Q: The target is a GyrI-like domain-containing protein from Bacteroidota, with this sequence: MTYAKESFHVTGLSIRTSNDPGKAERDIPALWARFLSSAAATDIPGITGSDIYCVYTAYEDDHTKPYTVVLGYRTDAPEAIPAPYRSITVPGGAYRKVSVAGRLADGIVVEAWMQIWQSGWDRAYTADYEVYGAAAQDQEAAEVDIFIAVKD

The starting minibinder is: SEEERLAAIKEDLIRLLEEHPEESPLEIVERIADAYGLEPDEVKEVLETMYDDEYRDDPEKRRIIYVAFLAFNSARR

A model of the two together, with the target as the first chain:
């Protein structure tokens, strides 16, 4: 099922990484560790909700090339953003949704990404994102939504 | 004893996760599994017990283990 979504902003911590061996598998957990130990929920202005967004964007080409990860909160239009935070715009357009539920320790999110890679969807590689709501923080019964930008 | 062995596994897990934030939690799990003759899934189950029971009232250690759970999901995008 394809969703038509409006653009929105995410403000948080960011890194540049790739799917080369030893990169994303180390860089992304390190970003989470920094984020969860930070005062981001207090320091970022304009937060509009408590869900954590993990956005994959600025793809150099496709998933085989470097990309940027922004881990943060949905915010209003950008204002003065204190270091070290960065704001990005997730473009509006067509998205496909993959919802996963279960125990995070079982790798439910990485399994979803493997399915996305095999989906045959015509991915736009503009921005893709994962949404971690309150239920996602319950490791035993986590729920995570993944939105994949597709060409219309 | 088996109880002493389990305690040693738990101590090594939390120590490595705390002291080596640059190292993938999955690699730490694999190293501990190898060192103690376990499967990686058995070590992950130990982490779940630490999260749910042993560190129930220790938010900092729970956060460290929660990041490990997220890392088990961090792969290619």
């Amino acid at each position: 099922m394809t969703y038509a979504k409006e653009s929105f902003h995410v403000t948080g911590l960011s890194i540049r990484t790739s799917n080369d061996p030893g990169k994303a598998e180390r860089d992304i957990p390190a970003l989470w560790a920094r984020f969860l130990s930070s005062a981001a929920a207090t320091d970022i202005p304009g937060i509009t909700g408590s869900d954590i967004y993990c956005v994959y964007t600025a793809y150099e080409d496709d998933h085989t090339k470097p990309y940027t990860v922004v881990l943060g909160y949905r915010t209003d239009a950008p204002e003065a953003i204190p270091a070290p935070y960065r704001s990005i715009t997730v473009p509006g357009g067509a998205y496909r949704k993959v919802s996963v539920a279960g125990r995070l320790a079982d790798g439910i999110v990485v399994e979803a990404w493997m399915q996305i890679w095999q989906s045959g969807w015509d991915r736009a590689y503009t921005a893709d994102y994962e949404v971690y709501g309150a239920a996602a923080q319950d490791q035993e019964a986590a729920e995570v939504d993944i939105f994949i930008a597709v060409k219309d | 004893s088996e109880e002493e062995r389990l305690a040693a596994i738990k101590e090594d897990l939390i120590r490595l996760l705390e002291e080596h934030p640059e190292e993938s939690p999955l690699e730490i799990v694999e190293r501990i599994a190898d060192a103690y003759g376990l499967e990686p899934d058995e070590v992950k189950e130990v982490l779940e017990t630490m999260y749910d029971d042993e560190y129930r009232d220790d938010p900092e250690k729970r956060r460290i283990i929660y990041v490990a759970f997220l890392a088990f999901n961090s792969a290619r995008r």

A: Every structure and outcome here is a prediction, with no measured affinity behind it.

Q: Is Glu48Asp + Phe69His + Arg77Thr an upgrade over the starting binder?

A: No, it's a predicted downgrade, with no reliable pose. In the starting binder, Glu48 in helix 3 pairs with target Arg103, and Phe69 in helix 4 rests on target Ala105 and Gln139. Terminal Arg77 reaches target Tyr56, Tyr67, Trp113 and Glu130. All three positions make contacts, so none can be singled out.

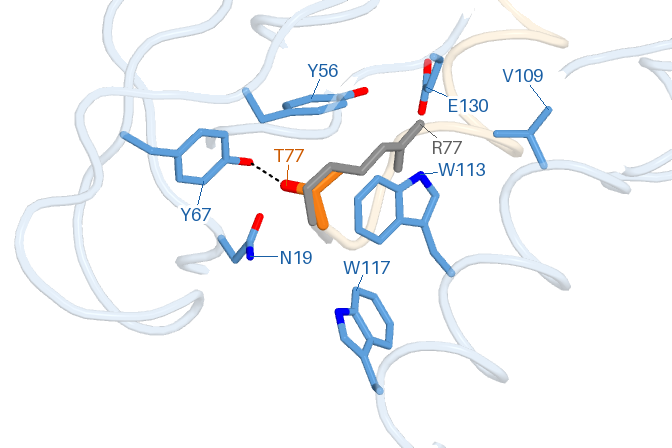
Arg77Thr near target Tyr56, Tyr67, Trp113 and Glu130, with the old side chain gray, the new one orange and the target's residues blue. These views use one predicted model apiece and draw its polar contacts as dashes; the description keeps to bonds found in a majority of the models.

Q: How would you classify Ser24Asn for predicted affinity: enhancing, neutral or detrimental?

A: Enhancing, and it becomes the working design. Either side chain at this loop position only grazes target Glu25 and Arg26, so local contacts don't explain the gain. Elsewhere, binder Phe69 picks up target Leu104, and binder Leu70 picks up target Tyr132.

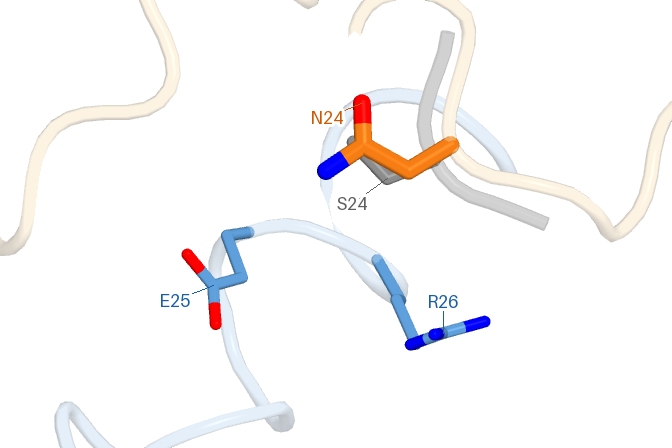
Ser24Asn beside target Glu25 and Arg26.

Q: Can I order Glu27Asp + Ala71Glu + Arg76Ala without worrying about losing binding?

A: No, predicted binding drops sharply, and no pose is trustworthy. The mutations shorten the acid paired with target Arg26, put a charge against target Pro29 and remove a long side chain from target Asn19 and Trp117. Crowding a carboxylate against proline may be costly, but that effect isn't isolated.

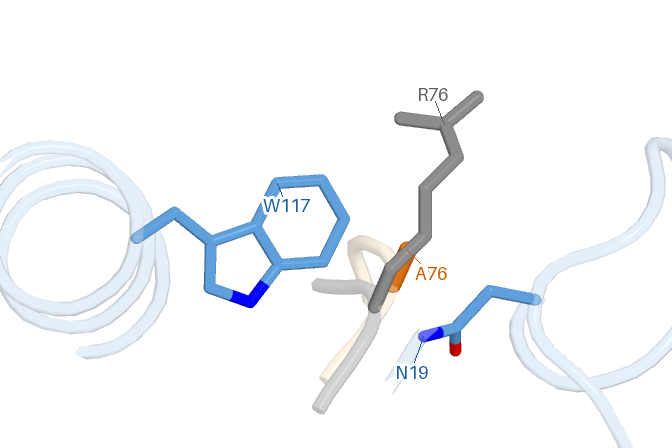
Arg76Ala with target Asn19 and Trp117.

Q: Tell me if Arg76Met compromises binding.

A: No, predicted binding is intact, and the working design stays. Methionine lies against target Asn19 and Trp117 as arginine does, suggesting that this tail position can do without its charge.

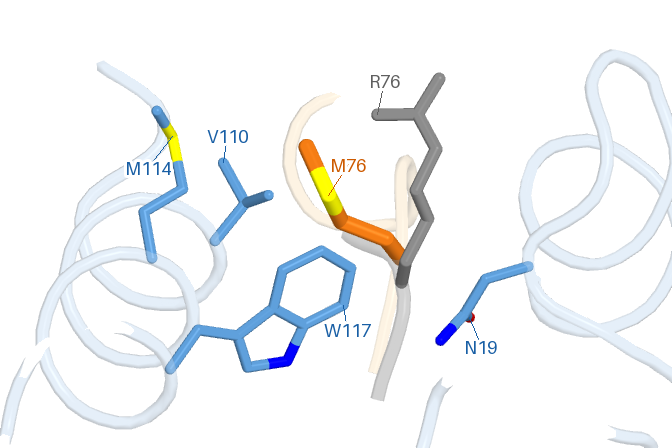
Arg76Met among target Asn19, Val110, Met114 and Trp117.

Q: Could Met50Leu + Asn73Asp + Ser74Ala boost affinity?

A: No, it is expected to reduce binding greatly, leaving no dependable pose. Binder Met50 has no lasting target contact and Ser74 hardly any, while Asn73, at the end of helix 4, hydrogen-bonds to the backbone of target Leu104, Ile108, Val109 and Val110. This candidate can't show which change matters.

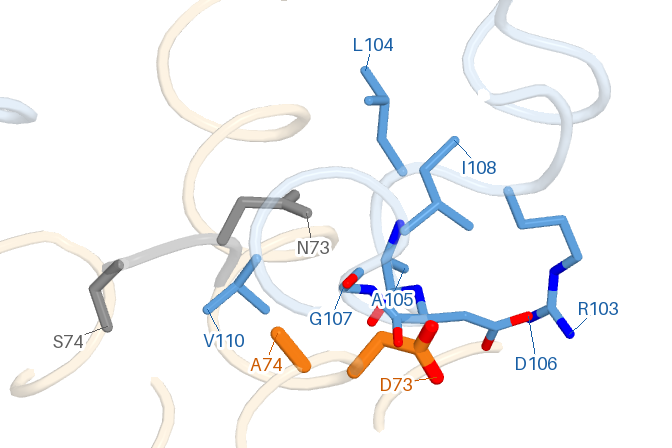
Asn73Asp + Ser74Ala laid onto the earlier pose, near target Leu104, Gly107, Ile108 and Val110.

Q: Is Asn73Asp alone an upgrade over the working design?

A: No, it's a sideways move in the predictions and isn't kept. Aspartate retains the backbone bonds to target Ile108, Val109 and Val110 but loses the one to Leu104. The pose shifts, bringing binder Asn24 onto target Pro29 and Ala30 while binder Glu48 loses target Arg103. By itself, then, this mutation doesn't account for the previous drop.

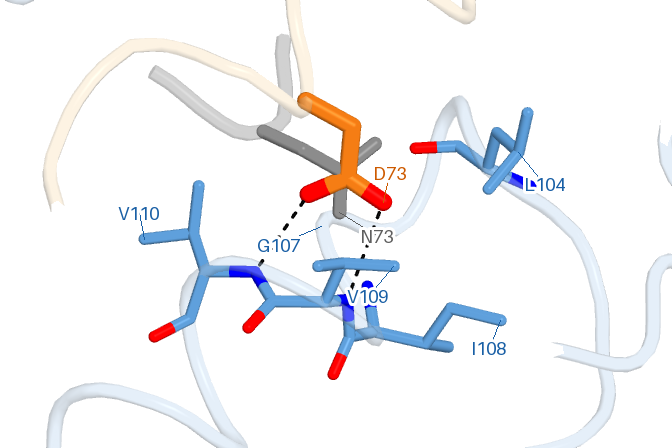
Asn73Asp against target Leu104 and Gly107 through Val110.

Q: Is Leu26Val + Glu48Asp + Arg62Lys enhancing, neutral or detrimental?

A: Enhancing, by prediction, and all three carry forward. In a shifted pose, Val26 in helix 2 meets target Pro29, where leucine had no steady partner. The shorter Asp48 keeps the salt bridge to target Arg103, and Lys62 in helix 4 just brushes target Glu140. Binder Asn24 also bonds to the backbone of target Arg26. A closer fit around Pro29 may help, though the mutations share the credit.

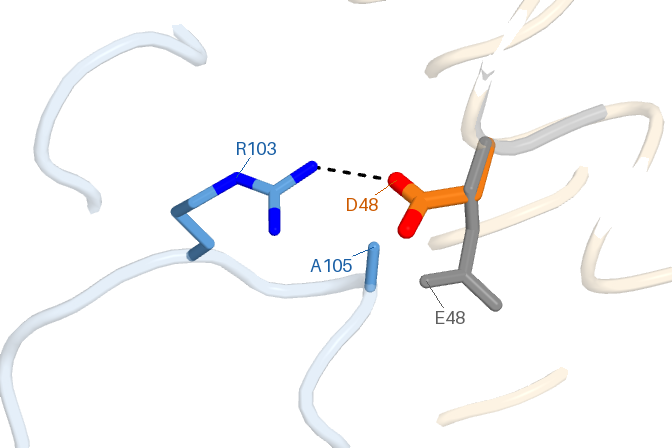
Glu48Asp near target Arg103 and Ala105, with the old binder laid onto the new pose.

Q: Can I order Lys62Arg + Tyr66Trp + Arg77Gly without risking binding?

A: Yes, predicted binding improves, making this the working design. The restored Arg62 has no steady contact here. Trp66 in helix 4 lays a broader ring on target Ala136, Gln137 and Gln139, keeping tyrosine's bond to the Ala136 backbone. Gly77 gives up arginine's packing and its salt bridge to target Glu130, but its backbone bonds to target Tyr67 and Trp117. The arginine at 77 therefore seems dispensable, although the source of the gain is unresolved.

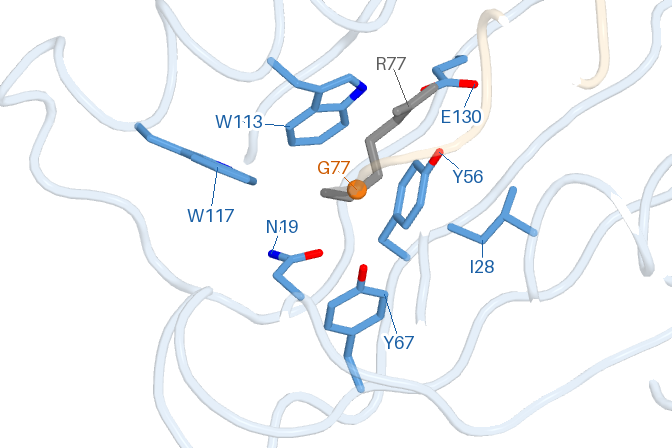
Arg77Gly near target Tyr56, Tyr67, Trp113, Trp117 and Glu130.

Q: Does Ser74Ala compromise binding?

A: No, modelled binding holds, and serine stays. Just past helix 4, both side chains touch target Ile28, and alanine adds target Pro29. The hydroxyl appears to contribute little.

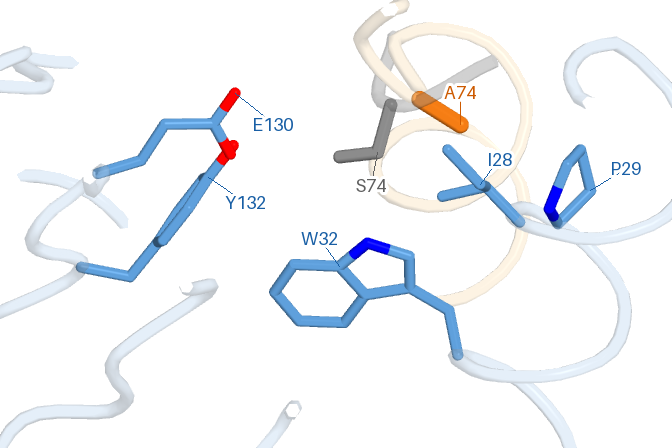
Ser74Ala beside target Ile28, Pro29 and Trp32.

Q: Could Asn24Phe boost affinity?

A: No, the predictions show a large loss and no convincing pose. Binder Asn24 now bonds to the backbone of target Arg26 and nestles against Pro29 and Ala30. Phenylalanine's ring can't make that bond and is probably too bulky for the space.

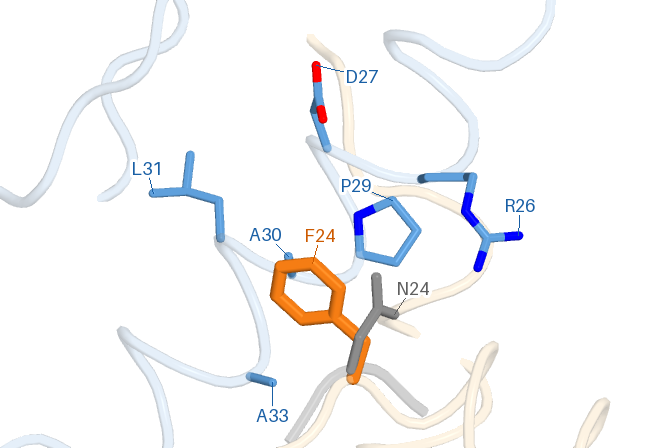
Asn24Phe laid onto the earlier pose, near target Arg26, Pro29 and Ala30.

Q: Is Glu27Val an upgrade?

A: No, it's a predicted sideways move, so it isn't adopted. This helix 2 position loses its salt bridge with target Arg26, which valine scarcely reaches. Binder Glu30 also pairs with that arginine and may be enough.

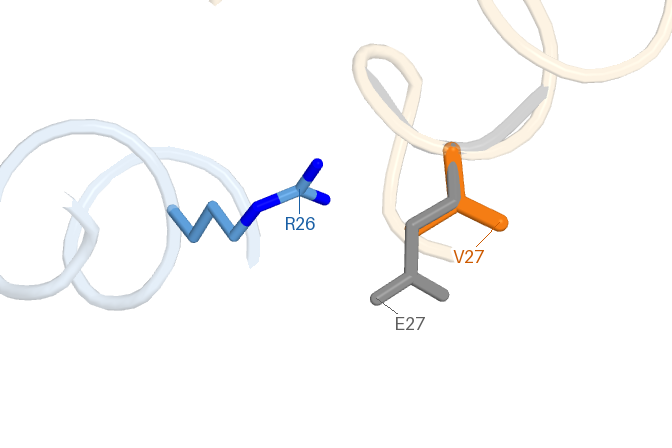
Glu27Val facing target Arg26.

Q: How would you classify Glu30Pro?

A: Strongly detrimental to predicted affinity. The salt bridge to target Arg26 disappears, and binder Asp48, Trp66 and Phe69 each lose a contact. Proline lacks the backbone NH needed within a helix, so distortion of helix 2 may matter as much as the missing charge.

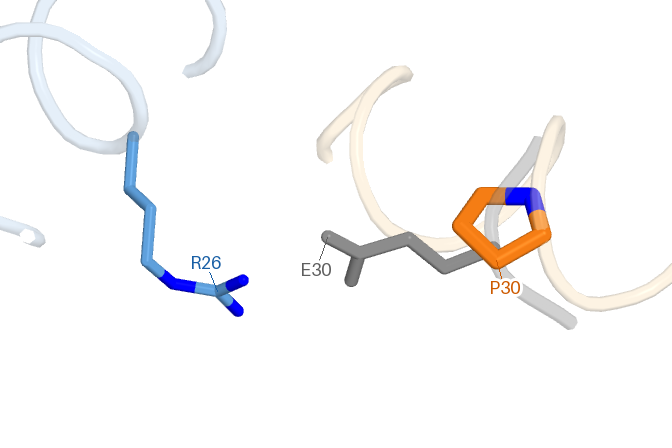
Glu30Pro facing target Arg26.

Q: Can I order Asn24Tyr + Phe69Leu + Ser74Leu without losing binding?

A: No, binding is expected to fall steeply, and the pose becomes uncertain. Position 24 again gets a ring, position 69 loses the ring lying on target Leu104, Ala105 and Gln139, and position 74 grows beside target Ile28. Given the phenylalanine result, Tyr24 is a plausible cause, but the others may contribute.

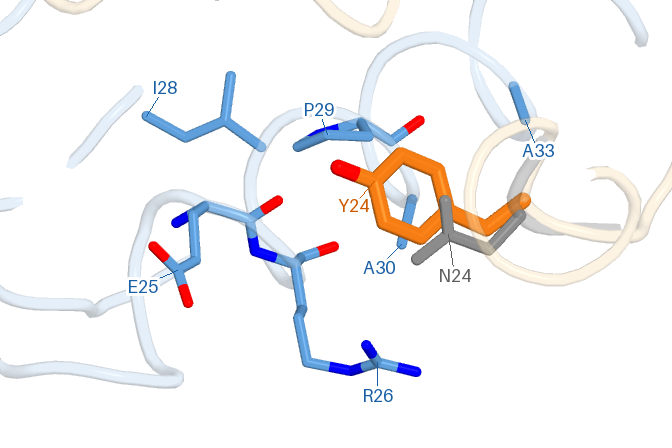
Asn24Tyr laid onto the earlier pose, near target Arg26, Pro29, Ala30 and Ala33.

Q: Tell me if Val26Asn + Leu70Phe + Ser74Leu compromises binding.

A: Yes, predicted binding is badly compromised. Polar Asn26 only skims target Pro29, where valine sits snugly. Phe70 in helix 4 keeps leucine's contacts with target Trp32 and Tyr132 and adds Leu104, while Leu74 also reaches Trp32. Meanwhile, binder Asp48 loses target Ala105 and Gln139, and binder Phe69 loses target Leu104. The extra bulk may push neighboring contacts apart, though no mutation is isolated.

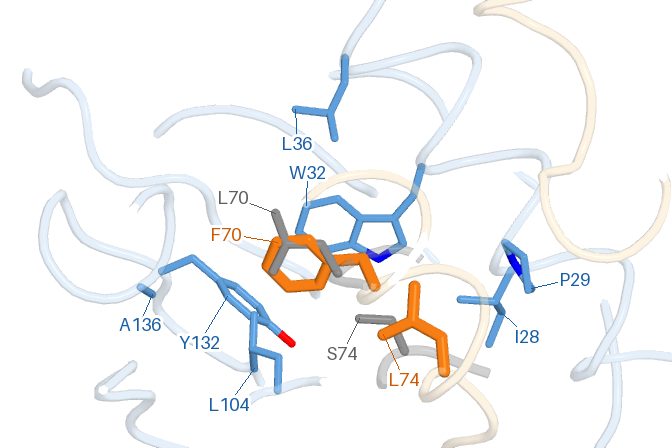
Ser74Leu + Leu70Phe among target Ile28, Trp32, Leu104 and Tyr132.

Q: Could Glu22Ala + Val67Ile + Arg76Lys boost affinity?

A: No, predicted binding stays level, and the working design stands. Binder loop position 22 remains at the fringe of the interface, and Ile67 in helix 4 meets target Leu36 as valine does. Lys76 loses arginine's salt bridge to target Glu25 but stays on target Trp117, again suggesting that packing suffices there.

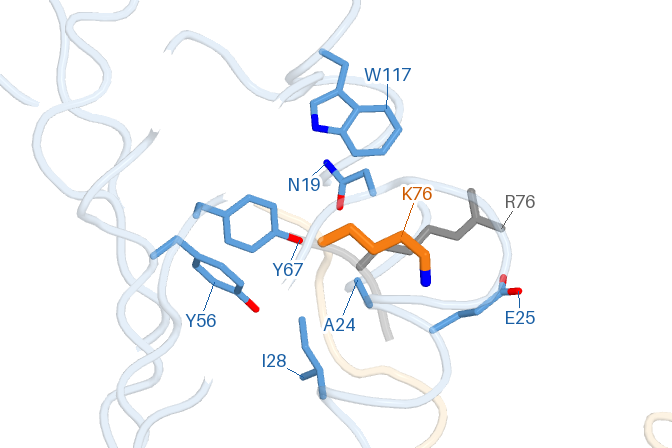
Arg76Lys near target Glu25 and Trp117.

Q: Is Pro25Gln an upgrade?

A: No, it's a major predicted downgrade. Proline, at the start of helix 2, sits on target Ala33, whereas glutamine finds no lasting partner. Binder Pro21 also loses target Ser37, and binder Asn24 loses target Pro29 and Ala30. Proline's rigidity probably holds this whole stretch in position.

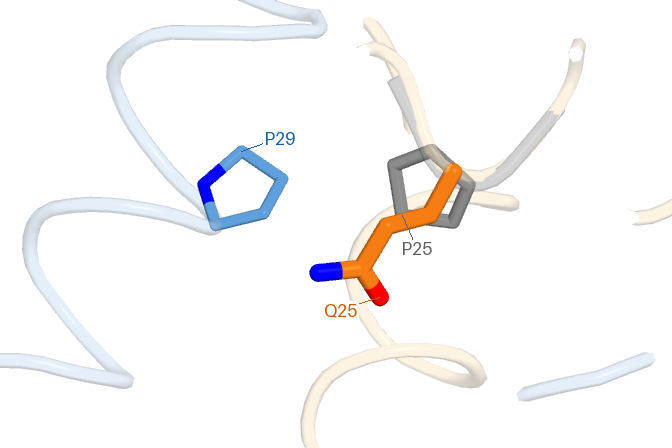
Pro25Gln near target Pro29, with the old binder laid onto the new pose.

Q: On the current working design, is Asn73Asp enhancing, neutral or detrimental?

A: Enhancing in this prediction, and it carries forward. Here asparagine bonds to the backbone of target Leu104, Ile108 and Val109, while aspartate trades Leu104 for Val110. A carboxylate suits the backbone NH groups at the start of a target helix. Binder Tyr51 also gains a hydrogen bond to target Asp138. The same mutation is neutral in the earlier design, so its benefit seems to depend on the surrounding pose.

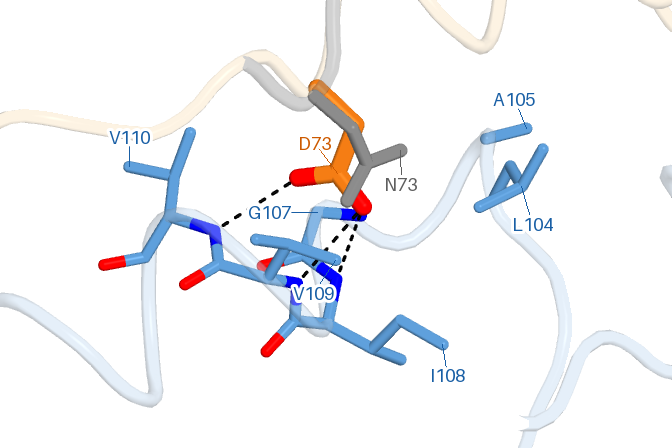
Asn73Asp beside target Leu104, Gly107, Ile108, Val109 and Val110.

Q: Can I order Arg62His without worrying about binding?

A: No, predicted binding drops. In this design, Arg62 forms a salt bridge with target Glu140, while histidine makes no steady contact, probably because it is shorter and mostly uncharged. Binder Asp48 also slips off target Ala105.

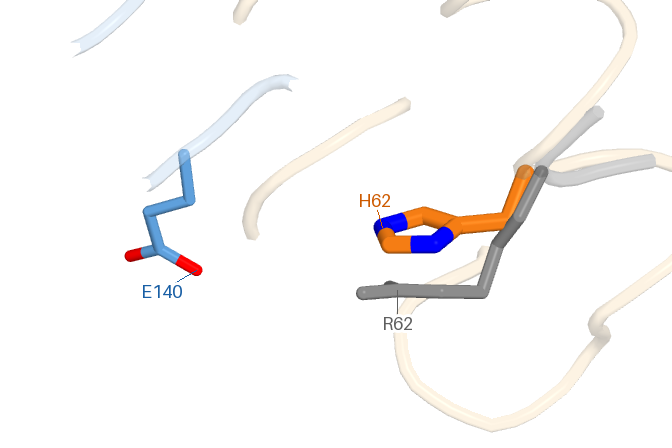
Arg62His with target Glu140.

Q: Does Glu23Asp compromise binding?

A: No, predicted binding is intact, and glutamate stays. Either acid in this binder loop only grazes target Ala33, so side-chain length seems to matter little.

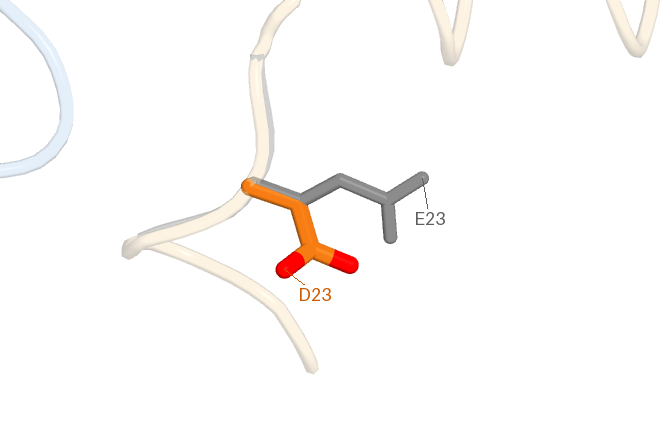
Glu23Asp, with no target residue close enough to be drawn.

Q: Which design comes out best overall?

A: The one carrying Ser24Asn + Leu26Val + Glu48Asp + Tyr66Trp + Asn73Asp + Arg77Gly. It has a confidently modelled interface and far better predicted binding than the start. Its sequence is: SEEERLAAIKEDLIRLLEEHPEENPVEIVERIADAYGLEPDEVKEVLDTMYDDEYRDDPEKRRIIWVAFLAFDSARG

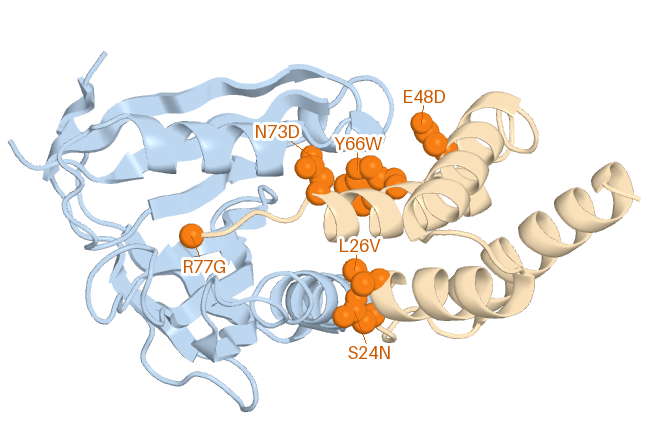
The final complex, with the target pale blue, the binder pale orange and the side chains that differ from the start as orange spheres.

Q: What does this target want from a binder?

A: The predictions favor a compact fit against target Pro29, Ala30 and Ala33, using a small polar residue at binder position 24, proline at 25 and valine at 26. Along helix 4, they favor aromatic rings at 66 and 69 against the target's Ala136 to Gln139 stretch and Ala105, leucine at 70 against target Trp32 and Tyr132, and aspartate or asparagine at 73 for the backbone of target Ile108 to Val110. Support for Val26, Trp66, Phe69 and Leu70 comes only from contacts and combined mutations.

Around that core, the favored design pairs binder Glu30 with target Arg26, binder Asp48 with target Arg103, and binder Arg62 with target Glu140. Its tail lies along target Trp117 and ends in a glycine that bonds through its backbone. Binder positions 23, 27 and 76 tolerate some change, and 74 accepts serine or alanine.

The predictions argue against an aromatic ring at 24, glutamine in place of Pro25, proline within helix 2 and histidine at 62. Extra bulk at 70 or 74 also deserves caution, though it appears only alongside other mutations.